The starting design is an 82-residue minibinder against a DUF2922 domain-containing protein from Granulicatella.

Target sequence, possibly one domain of the protein: MTTTKELKLVFKNADGKHKNLVIAKPAENLDEATVKGAMQKIVNTHAFEKAGKKEFEGVVSAAYVDRTVTQVFKDEK

Starting binder: SRRLRRTYYLPLPPKKDGKPRYLVIREYDGDDDGGGGDDGGDTYIVTIEPPPKNPKEMSEEKQRELLAALAELQEALAKPLQ

Predicted complex (target, then binder):
Amino acid sequence: MTTTKELKLVFKNADGKHKNLVIAKPAENLDEATVKGAMQKIVNTHAFEKAGKKEFEGVVSAAYVDRTVTQVFKDEK
Amino acid sequence: SRRLRRTYYLPLPPKKDGKPRYLVIREYDGDDDGGGGDDGGDTYIVTIEPPPKNPKEMSEEKQRELLAALAELQEALAKPLQ
């Protein structure tokens, strides 16, 4: 059984489609102001464009996500 | 699972006596296989890794902008902000 913690940031592009940016080992206990501020900086970057459209155009949400994997089966060679 | 489309490499300043590291952003195809999850948008996964053999680095200006935004969110890069 493996538990991991991630910070999932959800943005939208110019067409309103959601784009996810997942921080694999986030700092703990980030507050709303810190997370929104970082997301807004990402929106202001032009580093991620596809066909002239920004991937991160607007801020939608942010959440800490706990993942637990309980392996039922693994077949090794 | 999702397919890897592109990888972005941002070199990190070395830590005191530490080995050089990269902030690595992996872009995965958002074409969900119909599992009924989110709307199937693209996903970017941010990690910190040792140097790759042949990194295709972003421009210096883009690196600085992106690192400033991500540094507050990453455990390994989180510094006390005064």
């Amino acid at each position: 059984m493996t538990t991991t913690k991630e910070l999932k940031l959800v943005f939208k592009n110019a067409d309103g489609k959601h784009k996810n940016l997942v921080i694999a080992k986030p700092a703990e206990n980030l507050d709303e102001a810190t997370v929104k501020g970082a997301m807004q900086k990402i929106v202001n970057t032009h580093a991620f464009e596809k066909a002239g459209k920004k991937e991160f155009e607007g801020v939608v949400s942010a959440a800490y996500v706990d993942r637990t994997v309980t392996q039922v089966f693994k077949d090794e060679k | 699972s999702r397919r890897l489309r592109r990888t972005y490499y941002l070199p990190l300043p070395p830590k005191k006596d530490g080995k050089p590291r990269y902030l690595v952003i992996r872009e995965y195809d958002g074409d969900d296989d119909g599992g009924g999850g989110d709307d199937g948008g693209d996903t970017y996964i941010v990690t910190i890794e040792p140097p790759p053999k042949n990194p295709k680095e972003m421009s210096e200006e883009k690196q600085r902008e992106l690192l400033a935004a991500l540094a507050e969110l990453q455990e390994a890069l989180a510094k006390p902000l005064q």

The binder's third strand pairs with the target backbone, Tyr44 and Val46 making hydrogen bonds along target Asn20, Val22 and Ala24. Its first helix sets Leu66 against target Phe48 and Leu73 against target Val35 and Ala38, while several acidic side chains meet target lysines.

All structures and outcomes here are computed, with each effect judged by comparing predicted interfaces rather than by measurement. Each round alters the baseline, the best design up to that point.

## Round 1: Lys62Asp

Binder Lys62, in the first helix, rests against target Ala47. Changing it to aspartate is predicted to be advantageous, and the substitution enters the baseline. Asp62 touches the same residue, so contacts do not explain the gain, though a negative charge may suit this lysine-rich target.

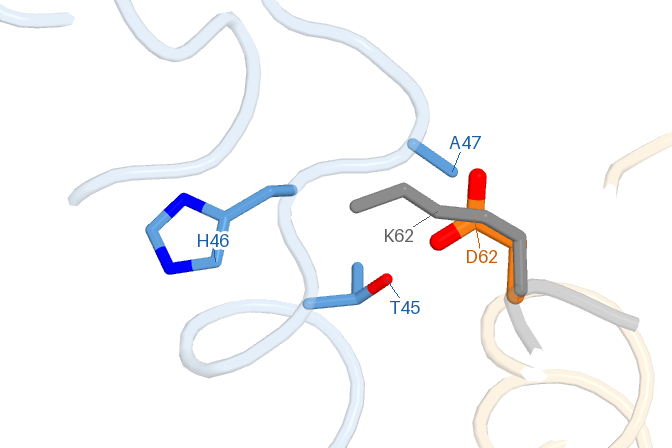
Lys62Asp, with the old side chain in gray, the new one in orange, and target Thr45, His46 and Ala47 in blue. The close-ups each come from a single predicted structure, whose polar contacts are dashed; the text goes by what most predictions agree on, which may be fewer bonds.

## Round 2: Leu73Tyr + Glu75Arg

Binder Leu73 sits among target Leu7, Ile23, Leu30, Val35 and Ala38, while Glu75, in the second helix, shares a backbone hydrogen bond with target Lys25. The modelled interaction gets much weaker, and the pair is dropped. The binder shifts, leaving Tyr73 without a stable partner and Arg75 against target Ala47. Tyrosine may be too large and polar for the hydrophobic pocket, but arginine could also contribute.

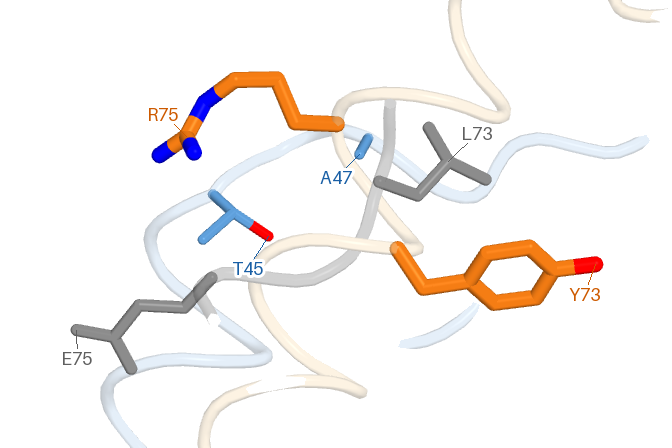
Leu73Tyr + Glu75Arg near target Thr45 and Ala47, with the old binder overlaid on the new pose.

## Round 3: Glu61Lys + Glu72Pro

In the binder's first helix, Glu61 has no lasting contact and Glu72 forms a salt bridge with target Lys41. The pair strengthens the modelled interaction and is kept. Lys61 stays free, and Pro72 only grazes target Ala27, Leu30 and Thr34. The bridge appears dispensable; proline may help shape the end of the helix, although its effect is not isolated.

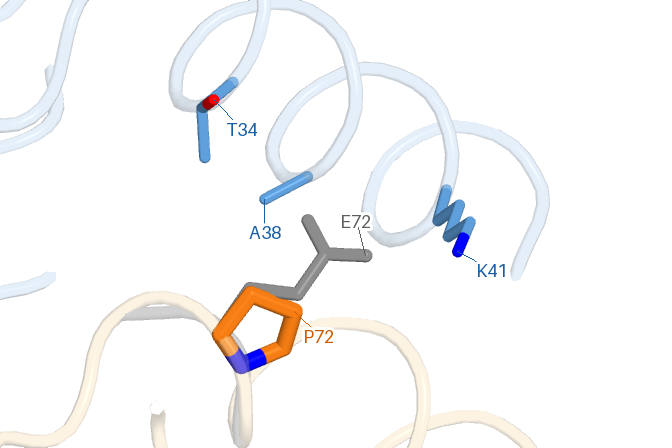
Glu72Pro with target Thr34, Ala38 and Lys41.

## Round 4: Leu73Ile

Binder Leu73 now contacts target Ile23, Leu30, Val35 and Ala38. Isoleucine is predicted to be tolerated, leaving the baseline unchanged. It loses target Val35 but keeps the others and the backbone bond to target Ala27, suggesting that a similarly sized aliphatic group suffices.

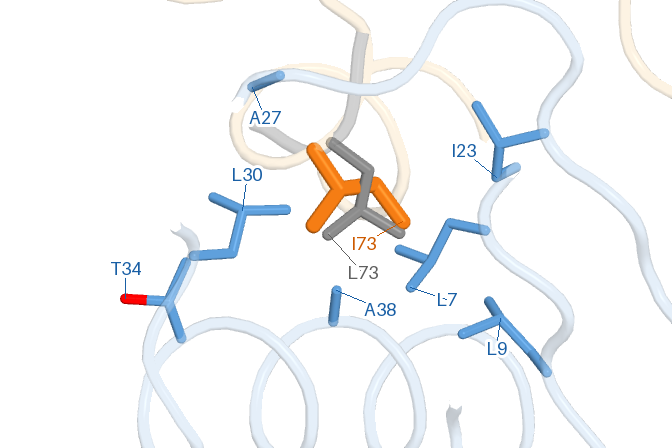
Leu73Ile among target residues including Ile23, Leu30 and Ala38.

## Round 5: Gly41Ala + Gln74Asp

Both binder residues lie in loops, Gly41 brushing target His18 and Gln74 skimming target Ile23 and Lys25 through Ala27. The modelled interaction gets stronger, and both substitutions carry forward. Ala41 settles against target His18, while Asp74 retains the same faint contacts. Either the added methyl or an acid near target Lys25 could be responsible.

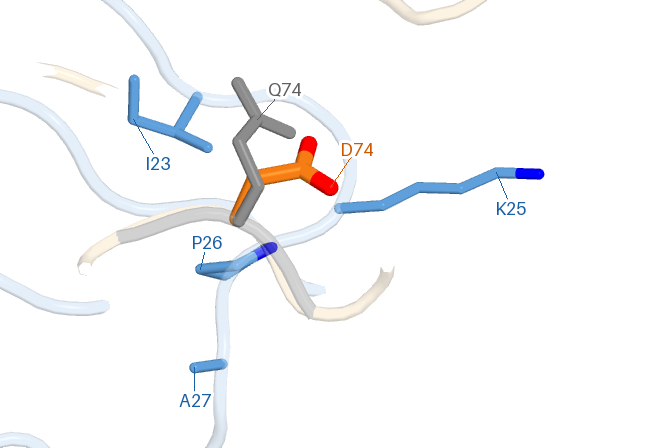
Gln74Asp beside target Ile23, Lys25, Pro26 and Ala27.

## Round 6: Asp38Pro + Gly40Asn

In the binder loop preceding the third strand, Asp38 hydrogen-bonds to target His18, and Gly40 has no regular partner. The prediction hardly moves, so neither change is adopted. Pro38 lies against target Val10 and His18, perhaps offsetting the lost bond, and Asn40 remains unengaged.

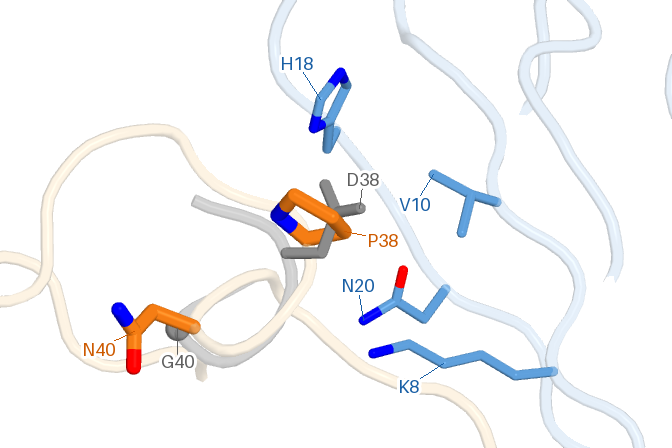
Asp38Pro + Gly40Asn with target Lys8, Val10, His18 and Asn20.

## Round 7: Leu73Ile + Glu75Ala

Binder Leu73 fills its pocket, while Glu75 both leans on target Lys25 and bonds to its backbone. The pair is predicted to be tolerated but is not retained. Ile73 loses target Leu7 and Val35, and Ala75 keeps only the backbone bond, which may be all that position needs.

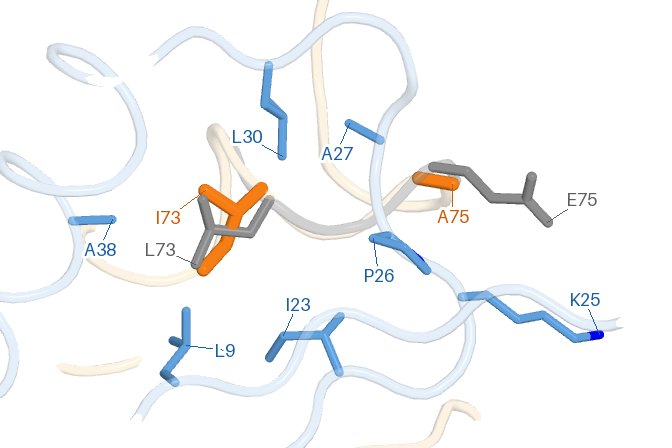
Leu73Ile + Glu75Ala with target residues including Ile23, Lys25, Leu30 and Ala38.

## Round 8: Thr43His + Val46Asn + Asp74Tyr

On the binder's third strand, Thr43 hydrogen-bonds to target Asn20 and Val46 covers target Leu21 and Ile23; binder Asp74 makes only glancing contacts. This combination is predicted to be severely damaging and is discarded. Asn46 loses its contacts, His43 bonds to the backbone of target Val22 and meets target Phe48 and Phe56, and Tyr74 rests on target Ile23. The strand seems to slip out of register, possibly because asparagine suits the hydrophobic site poorly.

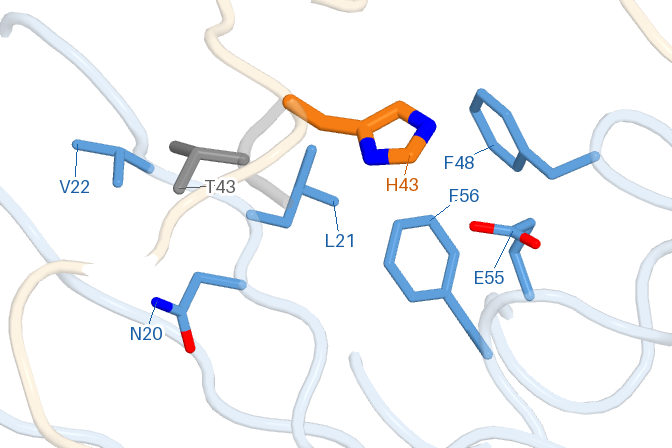
Thr43His with target residues including Asn20, Val22, Phe48 and Phe56.

## Round 9: Gly36Asp + Gly40Asn + Ile45Val

The two binder loop glycines make no persistent contact, and strand residue Ile45 just reaches target Val22. The modelled interaction is essentially unchanged, and the baseline stands. The new residues are equally uninvolved, which probably explains the indifference.

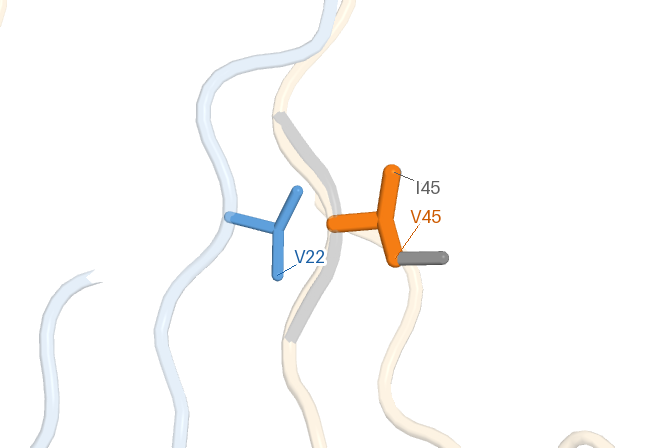
Ile45Val beside target Val22.

## Round 10: Ala78Arg

Binder Ala78, in the second helix, lightly touches target Ala27. Arginine is predicted to be neutral and is not kept. It lies against target Ala27 and Leu30, while binder Glu65 loses its hydrogen bond to target Thr45. Extra contact here apparently adds little.

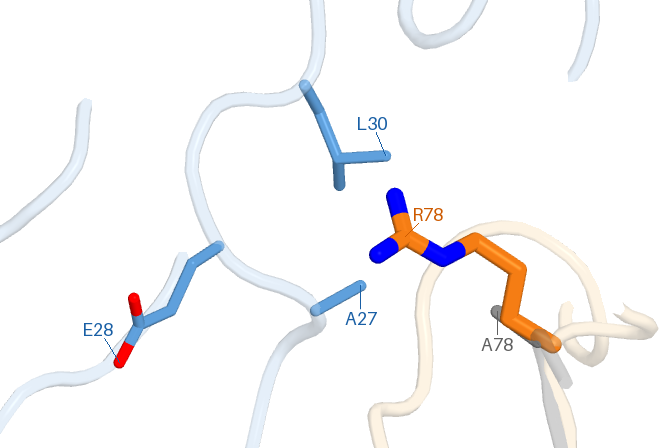
Ala78Arg with target Ala27, Glu28 and Leu30.

## Round 11: Thr47Ser

Binder Thr47, on the third strand, has marginal contact with target Ala24. With serine the modelled interaction gets weaker, so threonine stays. The local contact is unchanged, though binder Leu73 loses target Leu7. Threonine's branched side chain favors strand geometry, which may matter more than what it touches.

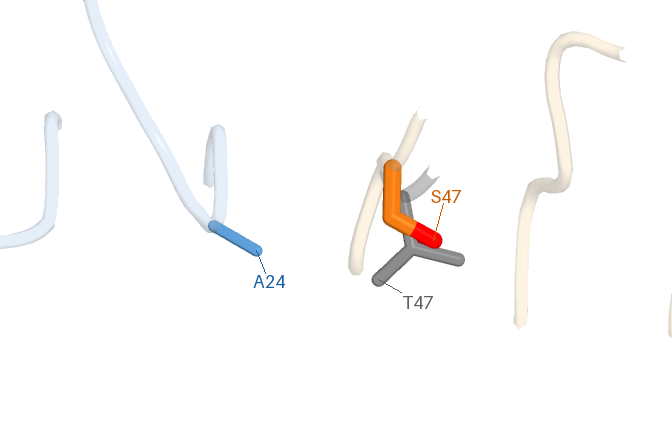
Thr47Ser beside target Ala24.

## Round 12: Tyr44Arg + Leu66Met

Binder Tyr44 nestles against target Leu21, Phe48, Glu55 and Phe56, and binder Leu66 also meets Phe48. The predicted damage is large, and the baseline holds. Arg44 keeps the backbone pairing and forms a salt bridge with target Glu55 but leaves both phenylalanines, whereas Met66 preserves its contact. Lost aromatic packing is the likelier cause, though neither substitution is tested alone.

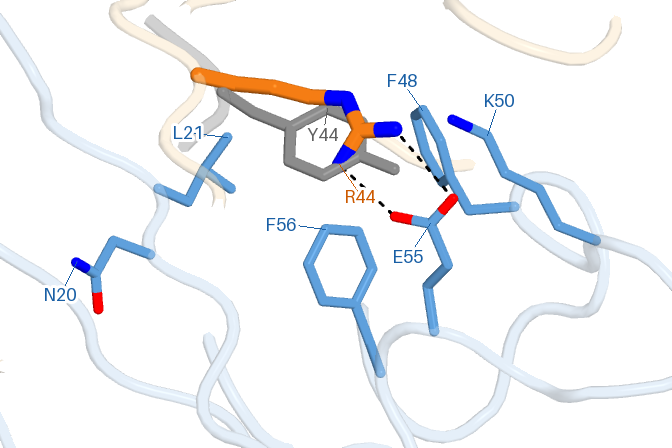
Tyr44Arg with target residues including Leu21, Phe48, Glu55 and Phe56.

## Round 13: Leu70Arg

Binder Leu70, in the first helix, only skims target Leu21, Ile23 and Ile42. Arginine makes the modelled interaction far weaker and is rejected. It finds no steady partner, and the binder moves, losing contacts with target Thr45, Ala47 and Phe48. Leucine probably supports a hydrophobic junction that cannot accommodate a charge.

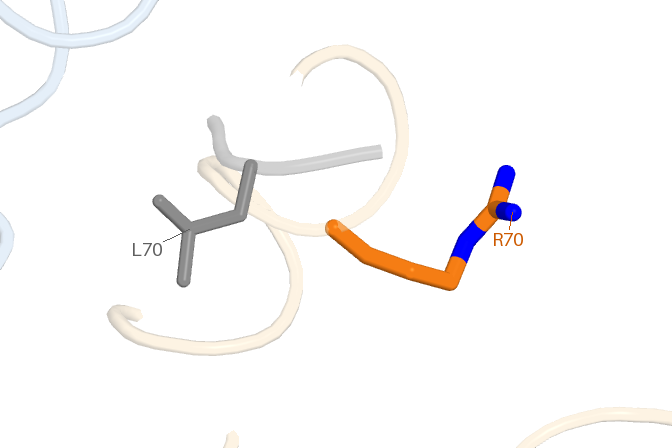
Leu70Arg, with the old binder superimposed on the new pose.

## Round 14: Glu65His + Leu66Arg

On the same binder helix, Glu65 hydrogen-bonds to target Thr45 and Leu66 presses on target Phe48. The pair is predicted to be highly damaging and is set aside. In a shifted pose, both new residues touch target Ala47, and Arg66 still reaches target Phe48. Charge in this hydrophobic patch is a plausible cause, since rounds 7 and 10 lose the Glu65 bond without evident cost.

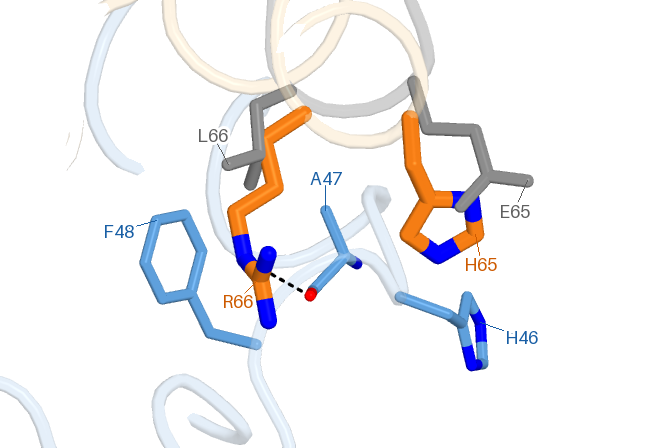
Glu65His + Leu66Arg near target His46, Ala47 and Phe48, with the old binder overlaid on the new pose.

## Round 15: Glu75Ala

Binder Glu75 lies against target Lys25 and pairs with its backbone. Alanine alone is predicted to be tolerated, without displacing the baseline. The backbone bond survives as the packing disappears, again implying that the side chain contributes little.

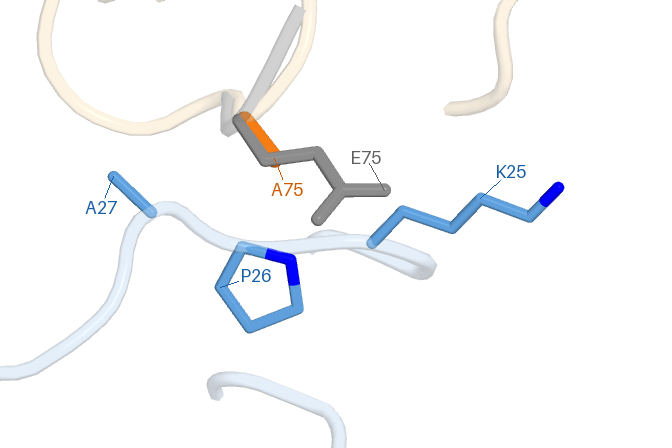
Glu75Ala with target Lys25, Pro26 and Ala27.

## Round 16: Leu73Trp

Binder Leu73 occupies the pocket around target Ile23, Leu30 and Ala38. The modelled interaction weakens sharply with tryptophan, so leucine remains. Trp73 contacts target Leu21, Ala38 and Ile42 and loses the backbone bond to target Ala27. Together with round 2, this suggests that large rings do not fit the original site.

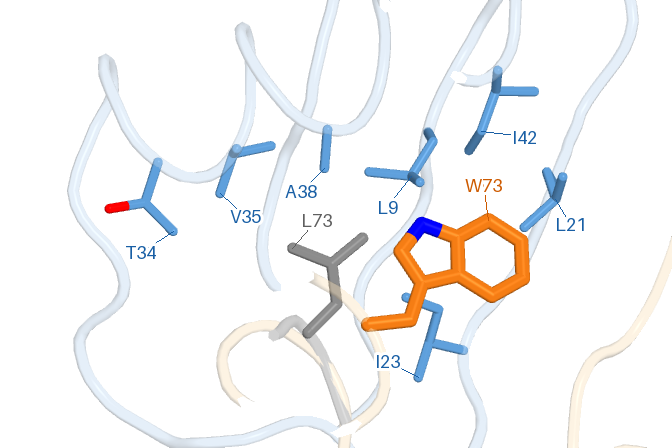
Leu73Trp among target residues including Leu21, Ile23, Ala38 and Ile42.

## Round 17: Val46Met

Binder Val46 sits over target Leu21 and Ile23. Methionine makes little predicted difference and is not carried forward. It gives up target Leu21 but retains Ile23 and both backbone bonds, so another hydrophobic residue seems able to hold the strand in place.

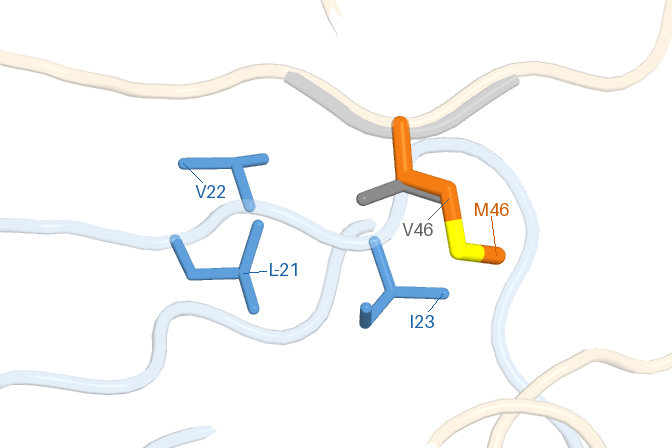
Val46Met with target Leu21, Val22 and Ile23.

## Round 18: Glu27Tyr + Asp42Tyr + Ile45Tyr

Binder Glu27, on the second strand, and loop residue Asp42 form salt bridges with target Lys50 and Lys19 respectively; binder Ile45 grazes target Val22. The modelled interaction becomes much weaker, and all three changes are dropped. Tyr45 gains closer contact with target Val22, but both bridges vanish. Lost charge pairing may be responsible, although added bulk cannot be excluded.

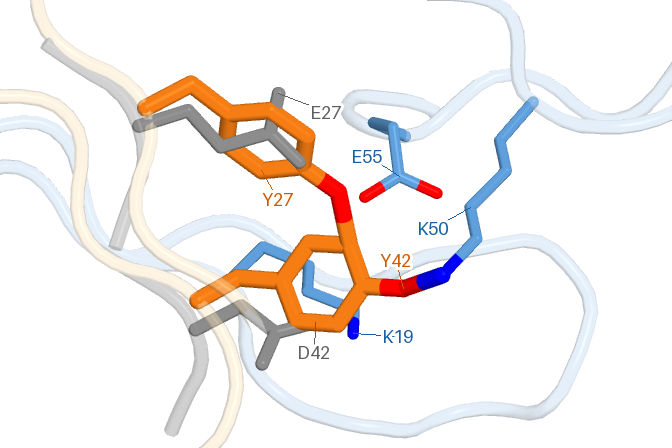
Glu27Tyr + Asp42Tyr with target Lys19, Lys50 and Glu55.

## Round 19: Tyr44Trp + Leu73Ile + Pro80Asp

Binder Tyr44 contacts target Leu21, Phe48 and Phe56 and hydrogen-bonds to target Glu55. Binder Leu73 is in its pocket, and Pro80, in the second helix, has no consistent contact. The trio is predicted to be advantageous and becomes the baseline.

Trp44 loses the bond to target Glu55 but keeps the packing and extends it to target Lys19. Ile73 sits as in earlier rounds, Asp80 stays free, and binder Ile25 replaces binder Met58 against target Phe48. Since Leu73Ile was neutral earlier, the larger ring is the likeliest source of the gain, but Pro80Asp may share in it.

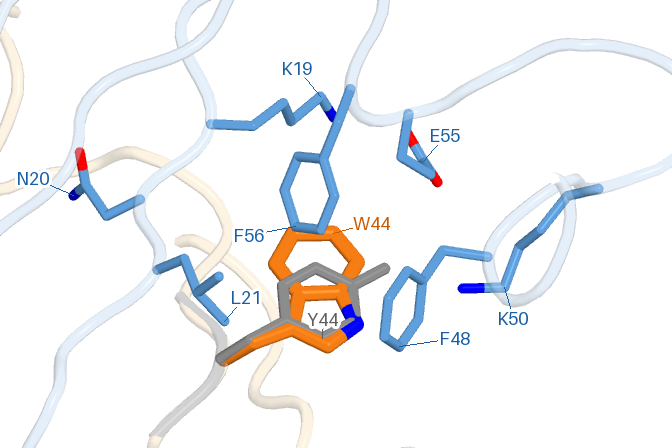
Tyr44Trp with target residues including Lys19, Leu21, Phe48, Glu55 and Phe56.

## The resulting design

The best design combines Gly41Ala + Tyr44Trp + Glu61Lys + Lys62Asp + Glu72Pro + Leu73Ile + Gln74Asp + Pro80Asp. Its interface is confidently predicted, and the modelled interaction is far stronger than at the start.

Final binder: SRRLRRTYYLPLPPKKDGKPRYLVIREYDGDDDGGGGDDGADTWIVTIEPPPKNPKEMSEKDQRELLAALAPIDEALAKDLQ

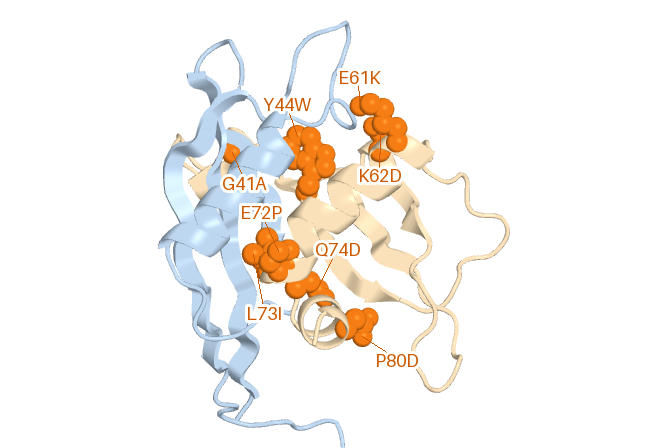
The final complex, with the target in pale blue, the binder in pale orange and side chains that differ from the start as orange spheres.

The predictions favor a binder strand paired along target Asn20 to Ala24, with a large aromatic at binder position 44, a hydrophobic residue at 46, and threonine over serine at 47. On the binder's first helix they favor nonpolar residues at 66 and 70, and leucine or isoleucine at 73. Acids at binder positions 27 and 42, facing target Lys50 and Lys19, appear worth keeping, and aspartate is preferred to lysine at 62. Binder positions 36, 38, 40 and 78 accept the substitutions tried, and 75 accepts alanine.

The predictions argue most directly against arginine at binder position 70 and tryptophan at 73. On evidence from combined substitutions only, they also discourage arginine at 44 or 66, asparagine at 46, and tyrosine at 73 or in place of the acids at 27 and 42.